# Editing an antibody Fv against hemerythrin

The target is hemerythrin from a Gammaproteobacteria bacterium: MPLVEWTDELVVGVPAIDNAHREFVDLLNALPEAPPEEFRRLFARLAEHTREHFAEEEQLMERSAFPVTAVHKAEHERVLAELEEVLQQLERDDIEGAREYVREQLSAWFVLHRNTMDYVTAVHIQRTLG

The starting design is: VH: QVQLLESGAVLARPGTSVKISCKASGFLNYLYVIHWVKQRPGQGLEWIGGNDLFTKKVMYDPKFQGRVTITADTSTSTVFMELSSLRSEDTAVYYCARDNFGIFLYWGQGTLVTVSS VL: DIQMTQSPSSLSASVGDRVTITCKASQDINLPLSWYQQKPEKAPKSLIYYTSILLDGVPSRFSGSGSGTDYTLTISSLQPEDFATYYCLQYSLDGSTFGGGTKVEIK

This is the structural model for those sequences.
Amino acid sequence: MPLVEWTDELVVGVPAIDNAHREFVDLLNALPEAPPEEFRRLFARLAEHTREHFAEEEQLMERSAFPVTAVHKAEHERVLAELEEVLQQLERDDIEGAREYVREQLSAWFVLHRNTMDYVTAVHIQRTLG
Amino acid sequence: QVQLLESGAVLARPGTSVKISCKASGFLNYLYVIHWVKQRPGQGLEWIGGNDLFTKKVMYDPKFQGRVTITADTSTSTVFMELSSLRSEDTAVYYCARDNFGIFLYWGQGTLVTVSS
Amino acid sequence: DIQMTQSPSSLSASVGDRVTITCKASQDINLPLSWYQQKPEKAPKSLIYYTSILLDGVPSRFSGSGSGTDYTLTISSLQPEDFATYYCLQYSLDGSTFGGGTKVEIK
Repeated sequence: MPLVEWTDELVVGVPAIDNAHREFVDLLNALPEAPPEEFRRLFARLAEHTREHFAEEEQLMERSAFPVTAVHKAEHERVLAELEEVLQQLERDDIEGAREYVREQLSAWFVLHRNTMDYVTAVHIQRTLG
Repeated sequence: QVQLLESGAVLARPGTSVKISCKASGFLNYLYVIHWVKQRPGQGLEWIGGNDLFTKKVMYDPKFQGRVTITADTSTSTVFMELSSLRSEDTAVYYCARDNFGIFLYWGQGTLVTVSS
Repeated sequence: DIQMTQSPSSLSASVGDRVTITCKASQDINLPLSWYQQKPEKAPKSLIYYTSILLDGVPSRFSGSGSGTDYTLTISSLQPEDFATYYCLQYSLDGSTFGGGTKVEIK
């Protein structure tokens, strides 16, 4: 079973965000069973993808004057810090710690984040820029 | 799965101090804000303060500034609240809650502090 | 220094009634407002994020709305399990403020 099953319920209706979320889910689901070297490569790719997605989303929030941009950016900053700490664990050969993070925390965070903050952001973007 | 487990009930005398704890289960919980909320018997919820474990910022409601000290041990994902110079009106249940970016999504079970002479 | 005035402080209603609870902020709030349900002897349970987004597992009879200073929680058809006290929370990165609470009692 994938960590996150992609369904139409995950679509928020902003193509840039939906495409980024689809790529994130694909990377997330590939990680649990990846051999150590592939795990390192895929996780590094997930981290870079997430950084790029957050930067694009933050530009959309600014262009649309999203009322809670500061709160949403603070969440992005904390998640990027998490990903960086796991990258450092991987540099120290702690693969099993990184696998547990992916299974237990990152997957759960994505679903909650999408259902709350990203949904609210996407609705606002559609209303103001669409 | 995130769980917040608070320390056990406390019976205390006026003028003393109490320190209660809130342990968060799960990996990297220390990147979140843990808040403390007071509820006197039959009364409403009252925000006391919070500890942002990532930025190290500690926040207090002015009503509690000076009597409350919020600290943390990030190695154990545990936040502490110490309340000094206890009075009878400090008898309350004290909750911890984890801030998920604008929503207090996970709550501890509450710690009853009873202040009696 | 935002104050939240929640009204009414209590109400009595019958199963099936429409219930409306309001929170008024002392100034325009530019950050999310959330709603919580608390049953006796239990920790609060989160219901609504950012004024109007229902959290997972919250029945669709609950809804939230509002803007500026005025915010509302509505229960469209009150059920026996909705007998509880409800709180709004004004959230900010520098601190938070609860409303005074609304106790919903069965008539």

All structures and binding changes here are computed predictions, and none has been checked by measurement.

## Trial 1: H:N100->Q and L:S92->F

H:N100->Q lengthens an amide side chain in CDR-H3, and L:S92->F puts an aromatic ring in CDR-L3. (H: and L: mark the binder's heavy and light chains, target residues have no prefix, and numbering is sequential along each chain.) Neither old residue has a lasting contact with the target.

The pair is predicted to make a tighter binder than the starting design, and the result becomes the template, the design that further edits build on. H:Q100 grazes E75, R78 and W109, while L:F92 finds no steady partner. Nearby, H:F101 trades R78 for L112 and H113, and H:Y32 settles against R78. This rearrangement may explain the gain, though neither edit can be credited alone.

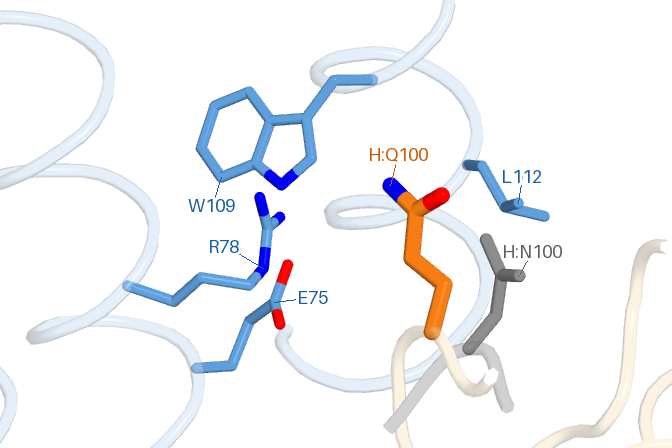
H:N100->Q, with the old side chain in gray, the new one in orange, and target residues E75, R78, W109 and L112 in blue. Dashes in these pictures mark polar contacts in a single prediction; the text follows the consensus of the predictions, so the two can differ.

## Trial 2: H:L31->Y

In CDR-H1, H:L31 rests against A81 and E82 on a target helix. The edit replaces it with a larger, aromatic tyrosine.

Relative to the template, H:L31->Y greatly weakens the predicted association and is dropped. The variant cannot be placed reliably on the target, so its contacts are unknown. The ring may be too bulky for a spot so close to the helix.

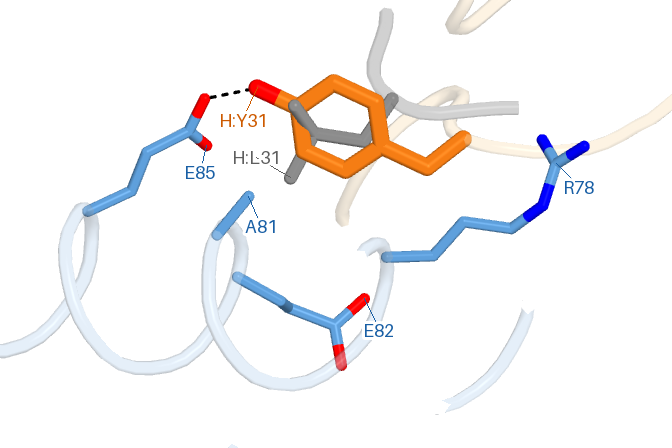
H:L31->Y beside target residues R78, A81, E82 and E85.

## Trial 3: H:F54->N and L:L31->F

H:F54, in CDR-H2, lies across E77, R78 and A81 and becomes a small, polar asparagine. L:L31, in CDR-L1, only brushes V68 and becomes phenylalanine.

This pair tends to worsen modelled binding sharply, so the template stays. No trustworthy complex emerges. Asparagine probably cannot cover A81 and the carbon stems of E77 and R78 as a ring does, but added bulk near V68 could also be responsible.

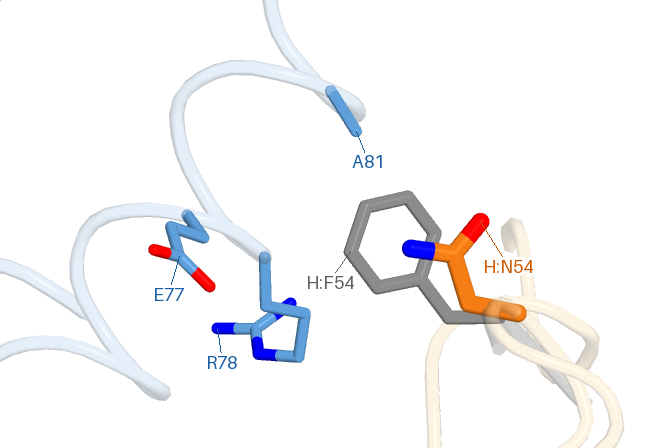
H:F54->N beside target residues E77, R78 and A81.

## Trial 4: H:L31->I and L:Y50->F

H:L31->I moves the branch point of the side chain that meets A81 and E82. L:Y50->F removes the hydroxyl from a CDR-L2 tyrosine that sits against V68 and V120.

Together they are expected to make a looser binder, and neither is kept. The binding geometry is uncertain. Branching next to the backbone may fit the helix poorly, or the hydroxyl may matter more than its contacts suggest. Even conservative swaps can carry a cost.

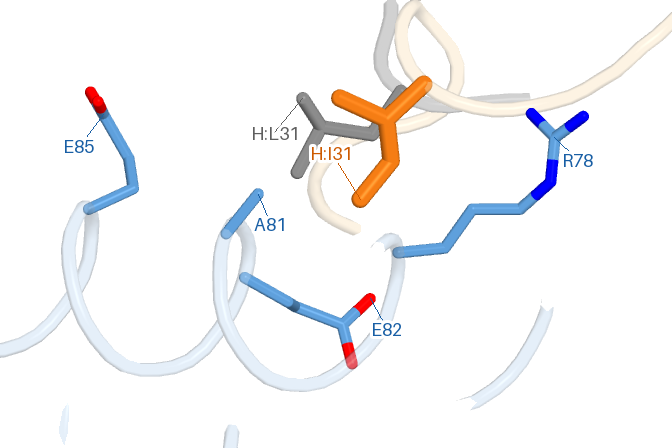
H:L31->I beside target residues R78, A81, E82 and E85.

## Trial 5: H:L105->R

H:L105, in CDR-H3, makes glancing contact with L112. Arginine brings extra length and a positive charge.

Compared with the template, H:L105->R weakens the computed association and is set aside. The arginine still only skims L112, and the contact changes lie in CDR-H1. H:N29 gains a hydrogen bond to Q105 and H:L31 reaches R78 and V79, but H:F27 loses V86, Q89 and Y101. The cost may therefore be indirect, through poorer seating of that ring.

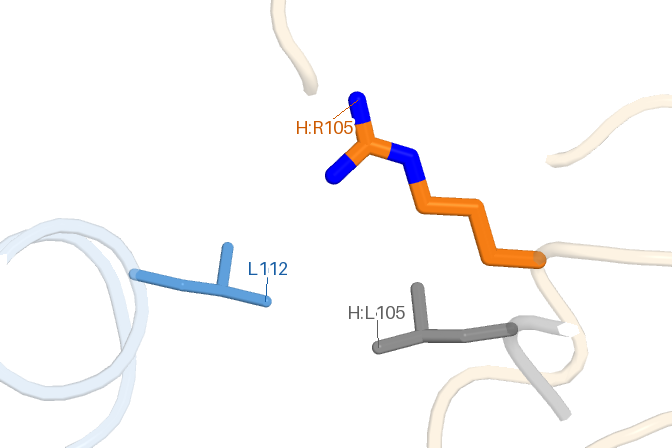
H:L105->R beside target residue L112.

## Trial 6: L:L31->I

This edit turns the light-chain leucine at the edge of V68 into its isomer, isoleucine.

L:L31->I tends to leave predicted binding alone, and the template keeps leucine. Isoleucine sits more fully against V68, and H:F27 gains a backbone hydrogen bond with Q105. These added contacts bring no clear benefit, which suggests that either aliphatic shape serves here.

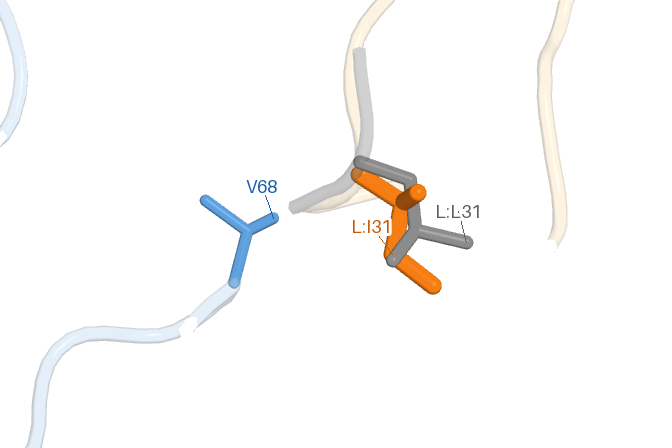
L:L31->I beside target residue V68.

## Trial 7: H:F27->V

The ring of H:F27, in CDR-H1, nestles among V86, Q89, Y101 and Q105. Valine is also hydrophobic but much shorter.

H:F27->V is predicted to make a far looser binder and is discarded. There is no dependable structure to inspect. Valine probably cannot span this patch, so hydrophobic character without reach seems insufficient.

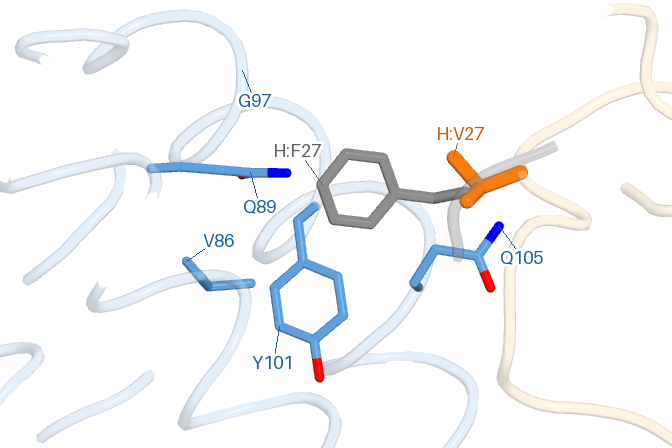
H:F27->V among target residues V86, Q89, G97, Y101 and Q105.

## Trial 8: H:Y32->F

H:Y32, also in CDR-H1, leans on R78 and forms hydrogen bonds with R78 and E82. Phenylalanine keeps the ring and omits the hydroxyl.

Relative to the template, the edit leaves the modelled association about the same, and tyrosine stays. H:F32 still leans on R78, but the hydrogen bonds disappear and L:L93 loses touch with V71. Those bonds may add little because water can satisfy the same charged groups.

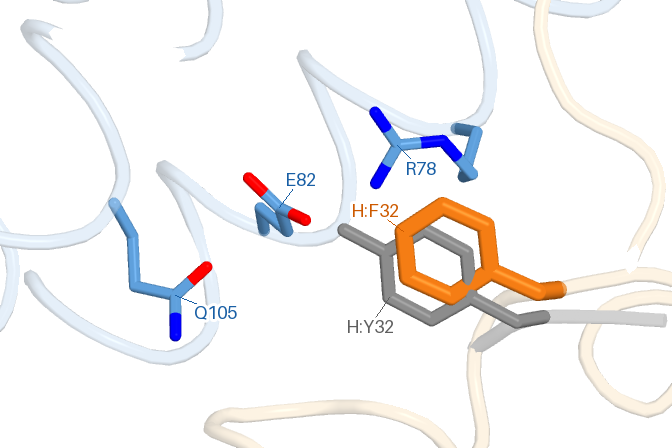
H:Y32->F beside target residues R78, E82 and Q105.

## Trial 9: H:F54->Q and L:P32->S

H:F54->Q replaces the ring over E77, R78 and A81 with a flexible amide. L:P32->S replaces a CDR-L1 proline that presses against V68.

The combination tends to worsen computed binding severely and is not carried forward. Its position on the target is unresolved. Both polar replacements of H:F54 now coincide with large losses, hinting that the ring matters. Each comes with another edit, however, and here losing proline could also loosen CDR-L1.

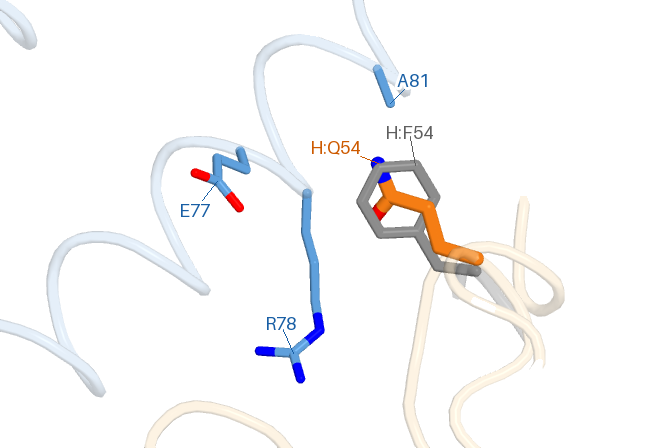
H:F54->Q beside target residues E77, R78 and A81.

## Trial 10: H:F101->S

H:F101, in CDR-H3, contacts E75, W109, L112, H113 and M117. Serine exchanges its large nonpolar ring for a small hydroxyl.

H:F101->S is predicted to make a much tighter binder, and this variant becomes the template. Serine keeps the contact with M117 and forms a hydrogen bond to E75. The likely lesson is that this site, despite its hydrophobic residues, needs a polar partner. The ring may have crowded E75 and screened its charge from water without offering a hydrogen bond in return.

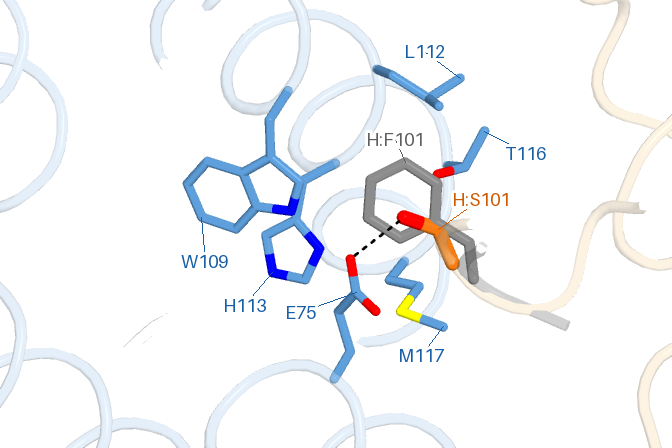
H:F101->S among target residues E75, W109, L112, H113, T116 and M117.

## Trial 11: H:F27->G and H:Y30->N

In the current template, H:F27 lies against Y101 and shares a backbone hydrogen bond with Q105, while H:Y30 just reaches E85. The edits remove both CDR-H1 rings.

Against the template, they greatly weaken the predicted association and are rejected. No reliable binding arrangement is found. Glycine removes the side chain and frees the backbone, so the loss fits the earlier valine result at H:F27, although H:Y30->N may contribute.

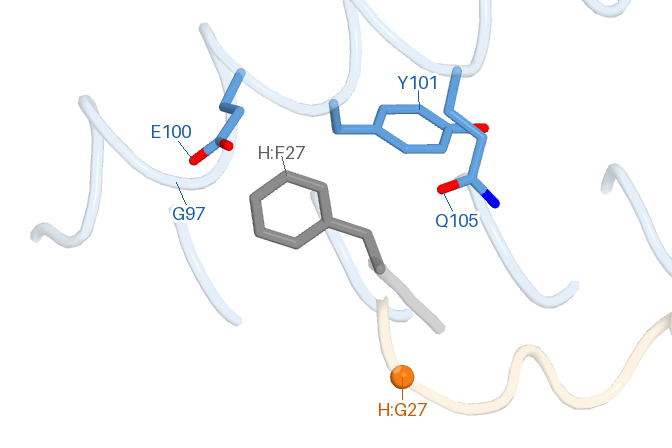
H:F27->G laid onto the template's pose, near target residues G97, E100, Y101 and Q105.

## Trial 12: L:Y50->R

L:Y50 covers the nonpolar side chains of V68 and V120. This edit puts a flexible, positively charged arginine in its place.

L:Y50->R tends to worsen modelled binding by a wide margin, so tyrosine remains. The new contacts cannot be established. Valines offer a charge no partner, and arginine probably gives up the ring's close fit as well.

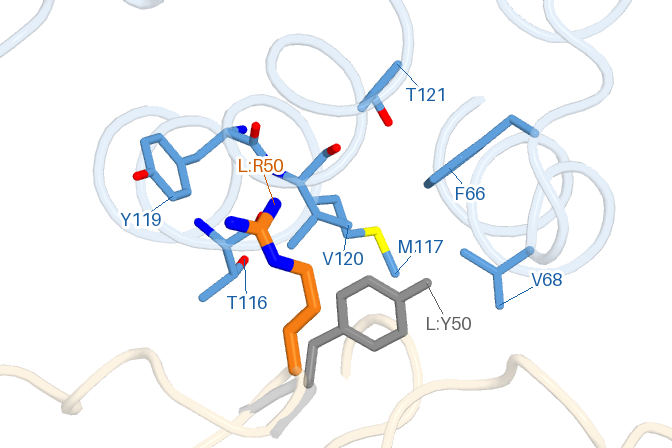
L:Y50->R laid onto the template's pose, near target residues including F66, V68, M117 and V120.

## Trial 13: H:Q100->L and L:L93->M

H:Q100, which lightly contacts E75, W109 and L112, becomes a nonpolar leucine. L:L93, which rests on A70 and V71 from CDR-L3, becomes an unbranched methionine.

The pair is expected to make a far looser binder, and the template is unchanged. H:L100 settles against L112, but L:M93 has no stable hold on the target. H:L28 also loses E85, and H:Y32 loses its packing against R78 and its hydrogen bond to E82. These scattered losses probably outweigh the local gain, though either edit could be their source.

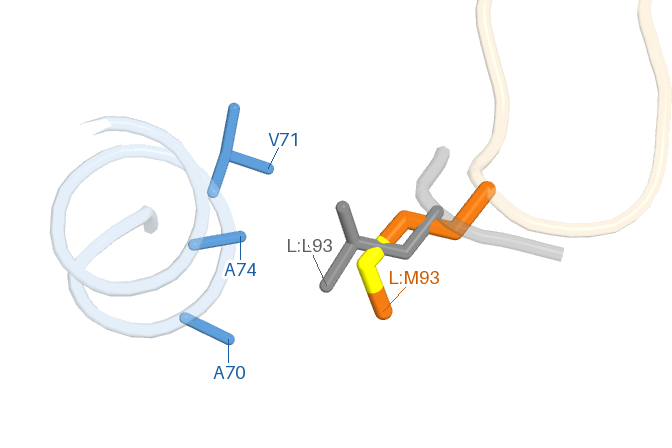
L:L93->M beside target residues A70, V71 and A74.

## Trial 14: H:S101->D and L:N30->E

H:S101 hydrogen-bonds to E75 and touches M117, while L:N30, in CDR-L1, meets P67 in a target loop. Each edit adds a negative charge.

Relative to the template, the pair strengthens the computed association, and both edits are adopted. H:D101 fits against E75, H113 and M117, with a hydrogen bond to H113 and a backbone hydrogen bond with E75. L:E30 stays on P67, and H:Y32 gains a hydrogen bond to Q105 while losing its packing against E82.

Aspartate does bring its charge close to that of E75. The bond to H113 may more than offset the repulsion, but the effect of L:N30->E cannot be separated out.

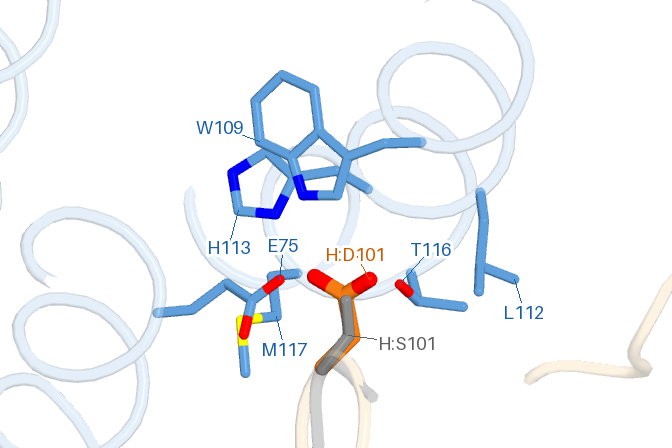
H:S101->D among target residues E75, W109, L112, H113, T116 and M117.

## Trial 15: H:L28->M and H:D101->N

H:L28, in CDR-H1, touches E82, E85 and Y101 and becomes methionine. H:D101, bonded to E75 and H113, becomes asparagine, which is similar in shape but neutral.

These edits are predicted to make a tighter binder, and both join the template. H:N101 keeps the aspartate's hydrogen bonds and packing and also reaches L112. H:M28 retains E82 and E85 but not Y101, and L:L93 picks up A74. Relief of the repulsion with E75 is a plausible explanation, though methionine may share the credit.

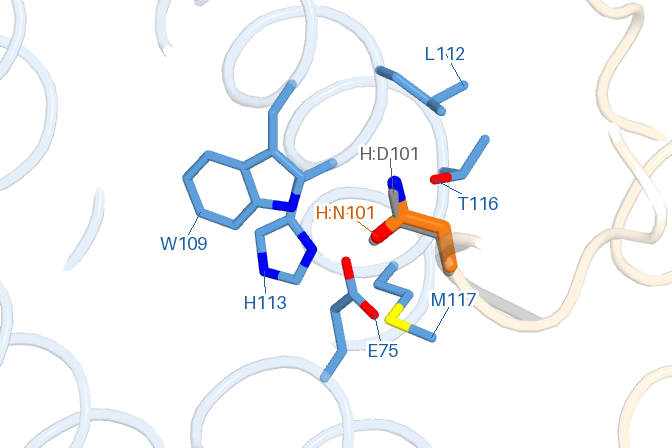
H:D101->N among target residues E75, W109, L112, H113, T116 and M117.

## Trial 16: H:N101->F and L:F92->S

Both edits restore starting residues. H:N101 is hydrogen-bonded to E75 and H113 and also touches L112 and M117, whereas L:F92 has no persistent target contact.

Compared with the template, the pair greatly weakens the predicted association and is not kept. H:F101 contacts the same residues plus W109 but forms neither hydrogen bond, and L:S92 remains unengaged. Elsewhere, H:D52 gains a salt bridge and H:L31 a backbone hydrogen bond with R78, and H:F27 reaches E104. Meanwhile H:F54 slips off R78, and the hydrogen bonds from H:Y30 to E85 and H:Y32 to R78 vanish. The result fits the polar preference inferred in trial 10, although L:F92->S could contribute indirectly.

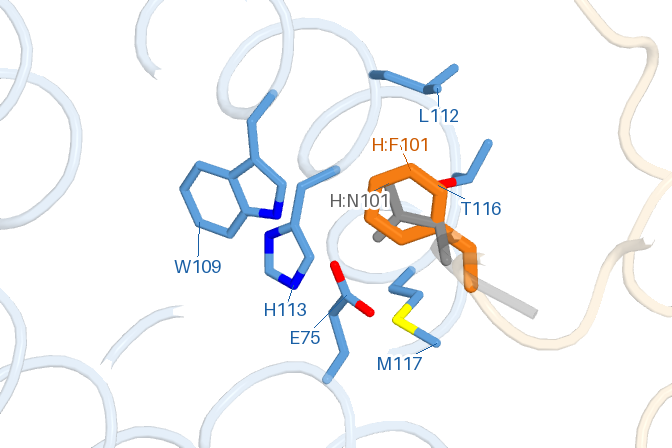
H:N101->F among target residues E75, W109, L112, H113, T116 and M117.

## The final design

The best design is the template from trial 15, carrying H:L28->M, H:N100->Q, H:F101->N, L:N30->E and L:S92->F. It is predicted to bind far better than the starting design, and its interface is modelled with confidence.

Its sequence is: VH: QVQLLESGAVLARPGTSVKISCKASGFMNYLYVIHWVKQRPGQGLEWIGGNDLFTKKVMYDPKFQGRVTITADTSTSTVFMELSSLRSEDTAVYYCARDQNGIFLYWGQGTLVTVSS VL: DIQMTQSPSSLSASVGDRVTITCKASQDIELPLSWYQQKPEKAPKSLIYYTSILLDGVPSRFSGSGSGTDYTLTISSLQPEDFATYYCLQYFLDGSTFGGGTKVEIK

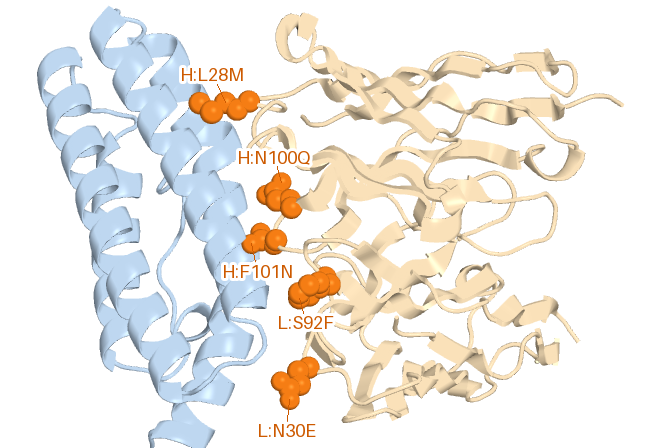
The whole final complex, with the target in pale blue, the binder in pale orange, and side chains that differ from the start as orange spheres.

## What this target wants from a binder

The predictions favor a compact, hydrogen-bonding side chain at H:101, facing E75 and H113. Serine in place of phenylalanine is the only gain traced to a single edit. The best design uses asparagine, which bonds with both target residues without placing a negative charge beside E75.

Around that polar site, they favor keeping rings and well-fitted nonpolar groups. The evidence is clearest for H:F27 against Y101 and Q105, H:L31 against A81 and E82, and L:Y50 against V68 and V120. Paired edits give weaker support to H:F54 over E77, R78 and A81, L:P32 on V68, H:Q100 near L112, and L:L93 on A70 and V71. There is some latitude at H:32, which accepts phenylalanine, and at L:31, which accepts isoleucine.

The predictions argue against phenylalanine at H:101, a small residue at H:27, tyrosine at H:31, and arginine at L:50 or H:105. Overall, they favor matching each side chain's size and polarity to its patch of the target over simply adding contacts.